Client: The target is the probable glycine cleavage system H protein: MGGQVIEVEVAGVRFLLRKDLRYTESDEWARLEDGVATVGITDFAQKELKDIVGVELPEKGRKVKKGEAVATVESIKATADIYAPLSGEIVDVNEKLLDQPELINDDPYGEGWIFKIKVEDPGEFESLLTPEQYVESVRKRKE

The starting minibinder is: MRPVINPKTDEELEAFILLKIREGKEALAGVTGDSEEDVKEKRRLRMYIRAFEEGLAEVRERLRQ

Folding the sequences together gives this model.
């Protein structure tokens, strides 16, 4: 059972958020469990990208810093870098996306997860955007 | 995420899609083995190319209008 889902509409785009997640201004989400953060892109981001047709995943064992480009998604509309929301080490990647990249479109907060980071500094997680702050971040970009 | 390539017009989108089809076809031609992993990679690349070919048809239809 996931956290409570919120539906919002900004500038004609309806998208979902989950209350148990934290977010970035570049449209990544993070869920922290036992020092490991699961990361993906938001429902807003996947709607803006349209059909996802490819993903480039990071190597396990790579050490990354918050804000570093660590993965790439390709859609029928754009190619985009995905940034690490937190500093740490890549400990897992979603290899299903190599065969089923559309999971990012279909289930962005569940099966569409992209990579996992063993978090170096839990304080960084507390600095990420709450769901309400993320909605404001989207609103500012669309105004 | 931040778009690295983000076409703003249908003309730009057509050019983007044509490039992706070419890159996909070149990658497919470069998979010369017959291992299980090679077979899976060829299938993935064919699906990738097909998705862009469908997008190309849609963009070209809009450009005719």
């Amino acid at each position: 059972m996931g956290g409570q889902v919120i539906e919002v509409e900004v500038a004609g785009v309806r998208f979902l958020l989950r209350k148990d997640l934290r977010y970035t201004e570049s449209d990544e989400w993070a869920r922290l469990e036992d020092g490991v953060a699961t990361v993906g892109i938001t429902d807003f981001a996947q709607k803006e990208l349209k059909d996802i047709v490819g993903v480039e995943l990071p190597e396990k064992g790579r050490k990354v810093k918050k804000g570093e480009a660590v993965a790439t998604v390709e859609s029928i509309k754009a190619t985009a870098d995905i940034y690490a929301p937190l500093s740490g080490e890549i400990v897992d990647v979603n290899e299903k996306l190599l065969d089923q990249p559309e999971l990012i479109n279909d289930d962005p907060y569940g099966e569409g997860w992209i990579f996992k980071i063993k978090v170096e500094d839990p304080g960084e997680f507390e600095s990420l955007l709450t769901p309400e702050q993320y909605v404001e971040s989207v609103r500012k970009r669309k105004e | 995420m931040r778009p690295v390539i983000n076409p703003k017009t249908d003309e730009e989108l057509e050019a983007f899609i044509l490039l992706k089809i070419r890159e996909g076809k070149e990658a497919l031609a470069g998979v010369t083995g017959d291992s299980e992993e090679d077979v899976k990679e060829k299938r993935r690349l064919r699906m990738y190319i097909r998705a862009f070919e469908e997008g190309l048809a849609e963009v070209r239809e809009r450009l005719r209008q």

Consultant: All structures and binding outcomes here are computational predictions, and none has been measured.

Client: The first mutant combines Y48A and F52S in the binder's second helix. Y48 lies against target V53 and hydrogen-bonds to E74, while F52 rests on target V53, S75 and I76. Is this an improvement?

Consultant: No, a predicted regression, with no reliable pose to inspect. Removing both rings probably uncovers the nonpolar patch around V53, though their separate contributions are unknown.

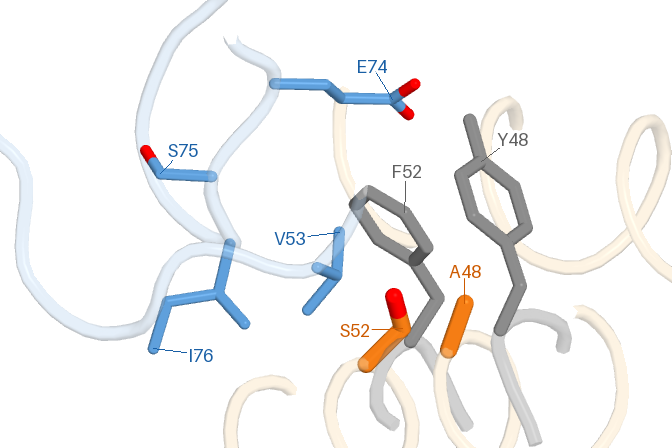
Y48A and F52S near target V53, E74, S75 and I76, with old side chains gray, new ones orange and target residues blue. Dashes in these pictures mark polar contacts in a single prediction; the discussion ignores those that don't recur across predictions.

Client: Do R2G and F16P cost us anything? Binder R2 touches target S26 and Y83 and pairs backbones with D81. F16, in the first helix, sits against target K77 and A78.

Consultant: Yes, predicted binding falls sharply, and the placement is uncertain. Proline may disrupt the helix and glycine loosen the N-terminal loop, but either could be responsible.

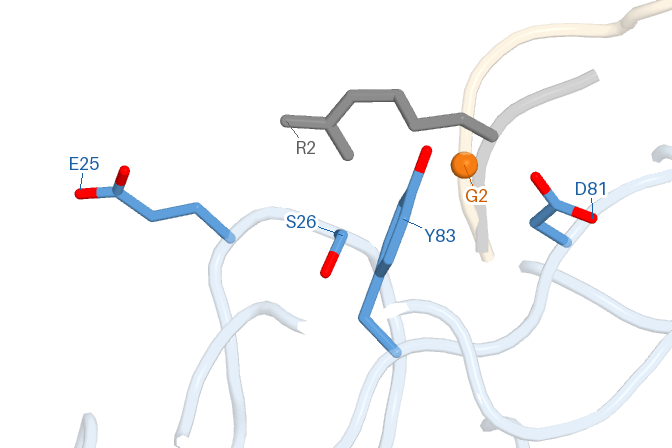
R2G beside target S26, D81 and Y83.

Client: What consequence does F16D alone have, replacing that ring against target K77 and A78?

Consultant: Predicted binding becomes weaker, again without a trustworthy pose. Although aspartate could attract lysine, this spot seems to need a broad nonpolar surface.

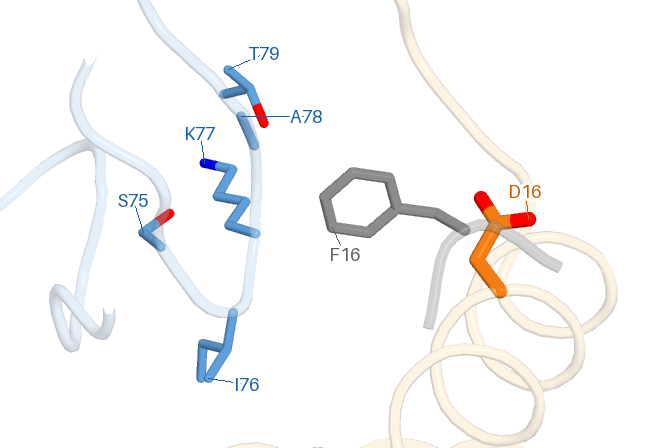
F16D beside target I76, K77 and A78.

Client: Is the P3R, F52L mutant a poorer binder? P3 only grazes target T79 and A80, while F52 covers V53, S75 and I76.

Consultant: Yes, it is predicted to be poorer, and its position is unresolved. Losing either proline's rigidity or phenylalanine's flat face could matter. The starting sequence remains the working design.

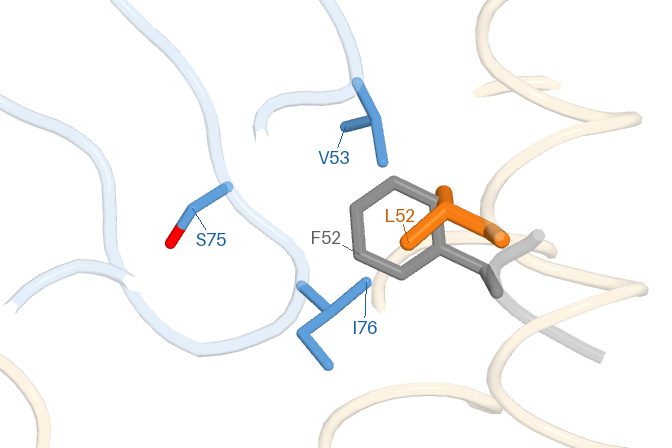
F52L beside target V53, S75 and I76.

Client: Does Y48R improve binding? That tyrosine touches target V53 and E74, hydrogen-bonding to the latter.

Consultant: Yes, a predicted improvement, so Y48R enters the working design. R48 still lies against V53 and forms a salt bridge with E74, which binder K20 and F52 now also pack against. Arginine probably suits the site because its hydrocarbon stem covers valine while its positive tip meets an acid.

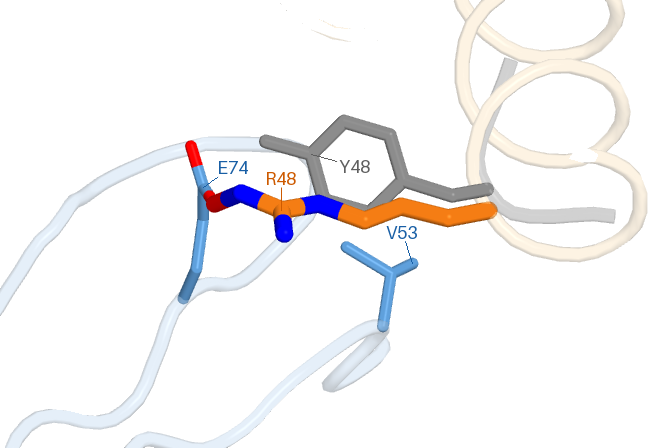
Y48R beside target V53 and E74.

Client: Does P3V cost anything, given how lightly the proline brushes target T79 and A80?

Consultant: Yes, some binding is lost in the prediction. V3 only skims A78, T79 and A80. Binder R2 gains a hydrogen bond to target Y83, while binder A51 leaves V53. These shifts explain little, but proline may help shape the loop, which would also fit the mutant containing P3R.

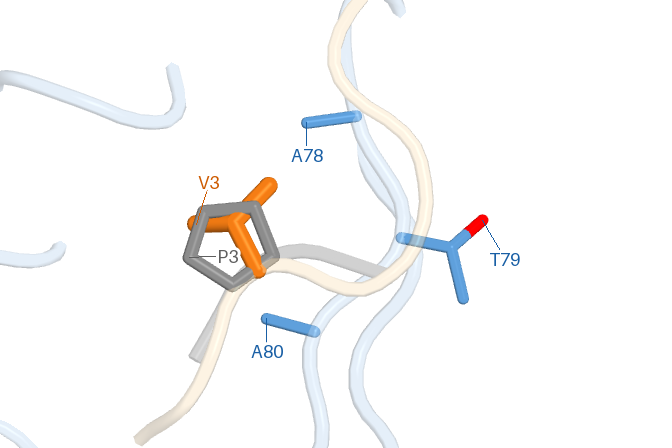
P3V beside target A78, T79 and A80.

Client: What does F52Y do to binding? The phenylalanine now contacts target V53, E74, S75 and I76.

Consultant: Predicted binding becomes stronger, and the working design now carries Y48R and F52Y. The ring stays on V53 and I76, and its hydroxyl allows hydrogen bonds to E74 and the S75 backbone. These apparently outweigh the loss of binder K20's packing and R48's salt bridge with E74.

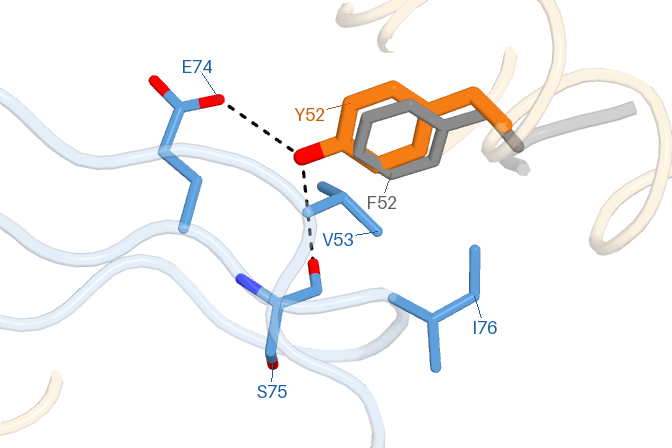
F52Y beside target V53, E74, S75 and I76.

Client: Is a mutant with I5Y and Y52F poorer than the working design? Binder I5 pairs backbones with target T79, and Y52 makes the contacts you just described.

Consultant: Yes, far poorer by prediction. Y5 keeps the backbone bond, and F52 keeps its packing but loses both hydrogen bonds. R48 regains its bridge to target E74, while binder K20 loses a hydrogen bond to T79. The missing hydroxyl probably contributes, but the size of the drop suggests that a bulky residue at position 5 may hurt too.

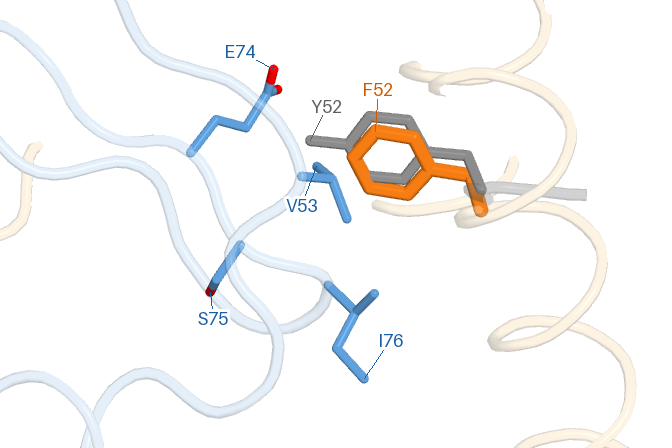
Y52F beside target V53, E74, S75 and I76.

Client: Is I5D an improvement, at that same position bonded to target T79?

Consultant: No, predicted binding is neither better nor worse, so I5 stays. D5 preserves the backbone bond, and binder K20, R48 and Y52 add contacts with target E74 to no net benefit. A contact through the backbone plausibly tolerates this swap, though perhaps not every side chain.

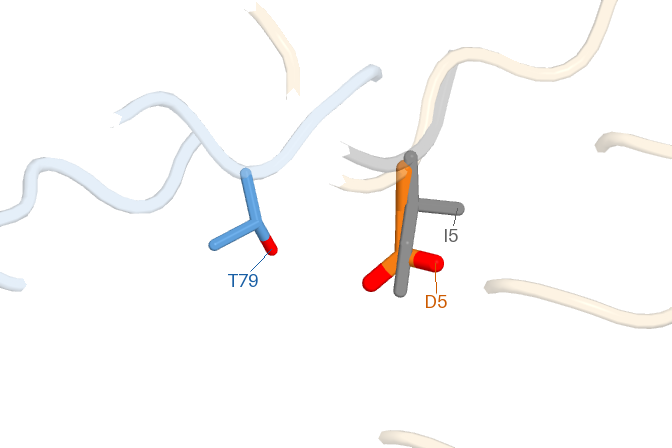
I5D beside target T79.

Client: Does going back with R48Y cost us anything? In the working design, R48 rests on target V53 and forms a salt bridge with E56.

Consultant: Yes, a predicted loss. Y48 touches V53 and hydrogen-bonds to E74, but the bridge is gone. Binder M1 loses contact with target I41, L13 and F16 part from target K77, and binder E54 comes close to the similarly charged target D51. With either ring at position 52, this acidic area appears to prefer arginine at 48.

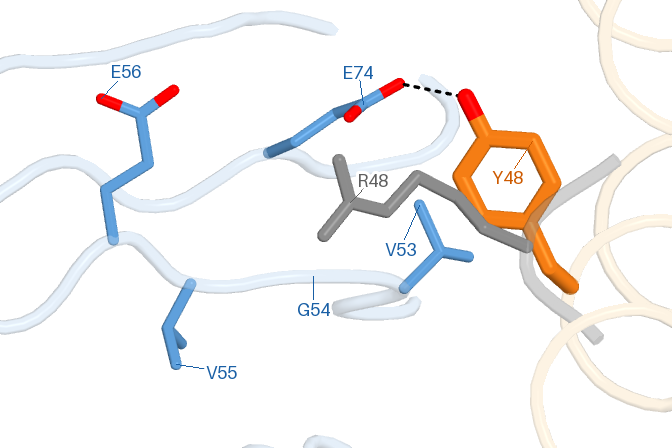
R48Y beside target V53, E56 and E74.

Client: What consequence does N6E have? This loop asparagine now makes only glancing contact with target K77 and A78.

Consultant: None, as predicted binding is unchanged, and N6 stays. E6 hardly reaches K77 and forms no salt bridge, so the opposite charges probably gain little from each other.

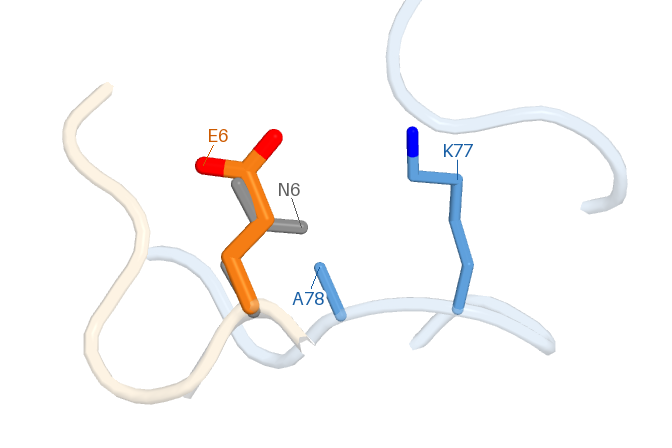
N6E beside target K77 and A78.

Client: Is the M1T, V4W mutant a poorer binder? M1 nestles among target I41, A45, L49, A80 and I82, with backbone hydrogen bonds to S26 and E28. V4 touches target D81 and pairs backbones with T79.

Consultant: Yes, poorer in the prediction. T1 just brushes D81, while W4 settles on L49 and A80, part of methionine's former site. The backbone bonds from positions 1, 2 and 4 disappear, as does binder K20's bond to T79, although R48 gains a bridge to E74. The N-terminus seems to lose its alignment, but neither mutation can be singled out.

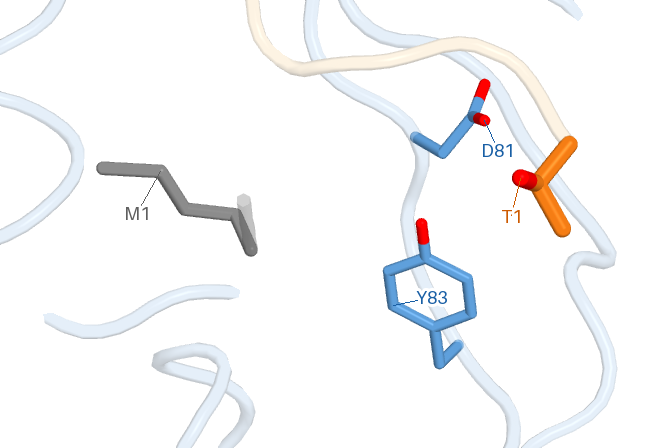
M1T near target D81 and Y83, with the old binder laid onto the new pose.

Client: Does R2H improve binding? The arginine lies against target Y83 and pairs backbones with D81.

Consultant: No, it is predicted to bind about equally, so R2 stays. Histidine keeps both contacts, suggesting that backbone pairing and some cover for Y83 matter more than a full positive charge.

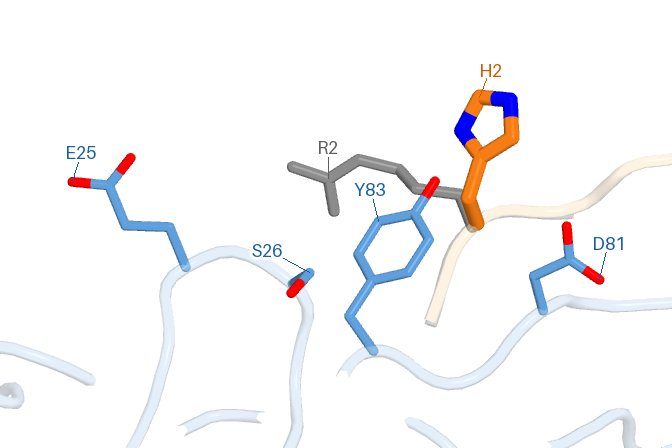
R2H beside target S26, D81 and Y83.

Client: Is there a cost to F16M with R43D? F16 rests on target K77 and A78, and R43, in the second helix, forms a salt bridge with target D99.

Consultant: Yes, a large predicted loss, leaving no dependable pose. Aspartate could repel D99, and methionine may be a poor substitute for the ring. Their shares cannot be separated.

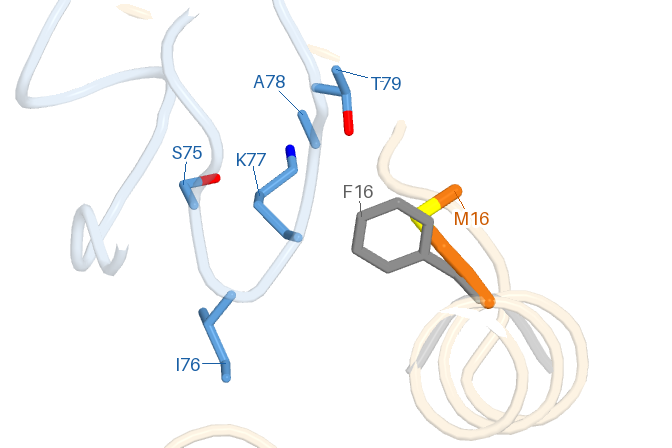
F16M near target I76, K77 and A78, with the mutant laid onto the earlier design's pose.

Client: What happens with Y52L? The tyrosine covers target V53 and I76 and hydrogen-bonds to E74 and the S75 backbone.

Consultant: Predicted binding becomes much weaker. L52 touches only V53, and binder K20's renewed packing on E74 does not compensate. Leucine lacks both the ring's reach and the hydroxyl, so being hydrophobic is apparently not enough.

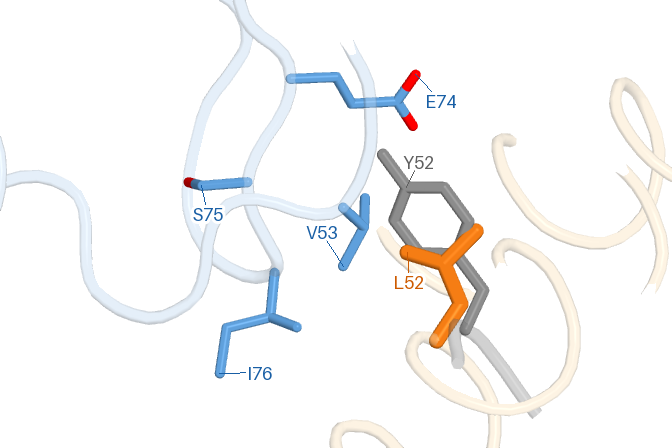
Y52L beside target V53, E74, S75 and I76.

Client: Is the E41R, R44Y mutant poorer than the working design? Both sit in the second helix, where E41 has no consistent target contact and R44 touches target L98 and forms a salt bridge with D99.

Consultant: No, it is predicted to bind better, and both mutations are kept. R41 forms a salt bridge with target E56. Y44 gives up the D99 bridge but lies against G54 and L98 and hydrogen-bonds to the V55 backbone. Binder M47 also gains contact with target D99 and P101. The charge reversal and the new ring could both help, and neither is tested alone.

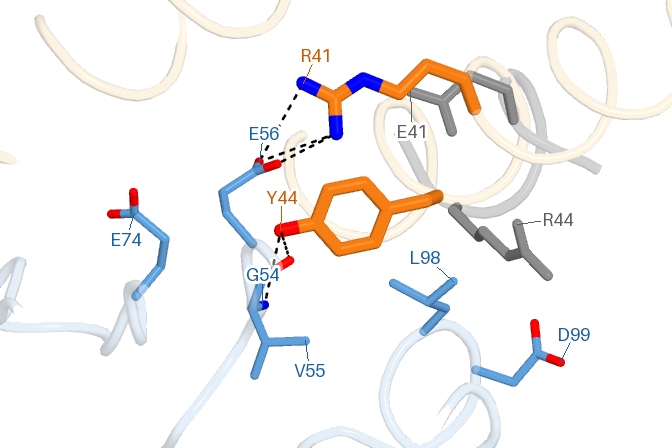
R44Y and E41R near target G54, V55, E56, L98 and D99.

Client: Which design is best overall?

Consultant: The one carrying E41R, R44Y, Y48R and F52Y, with a confidently modelled interface and far better predicted binding than the start: MRPVINPKTDEELEAFILLKIREGKEALAGVTGDSEEDVKRKRYLRMRIRAYEEGLAEVRERLRQ

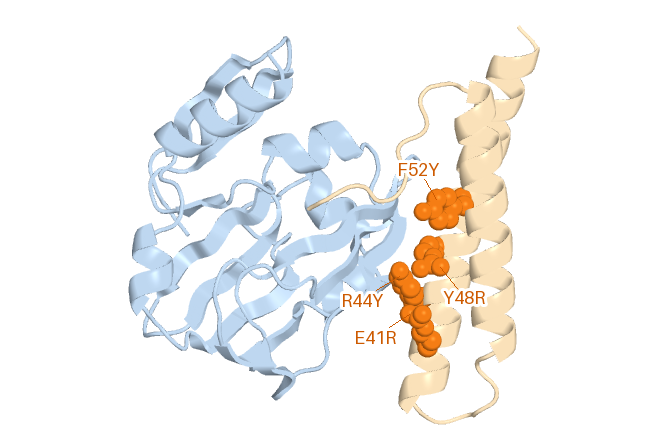
The final complex, with the target pale blue, the binder pale orange and side chains that differ from the start as orange spheres.

Client: What does this target want from a binder?

Consultant: The predictions favor a second helix that combines positive charge with aromatic rings. Tyrosine at 52 covers target V53 and I76 while bonding to E74 and S75, and arginine at 48 lies across V53 toward the acids E56 and E74. Arginines at 41 and 43 meet target E56 and D99, with Y44 and M47 on L98, although those positions have less direct support.

In the first helix, they favor phenylalanine at 16 against target I76, K77 and A78, with K20 reaching E74. At the N-terminus, they favor keeping M1 in its hydrophobic site, proline at 3, and the backbone pairing with target S26, T79 and D81. Positions 2, 5 and 6 tolerate some substitutions without gain.

The changes to avoid are losing the ring or hydroxyl at 52, returning to tyrosine at 48, aspartate at 16 and valine at 3. Paired mutations also argue, less firmly, against proline in the first helix, an acid facing target D99, a short polar residue at 1 and bulky rings at 4 or 5.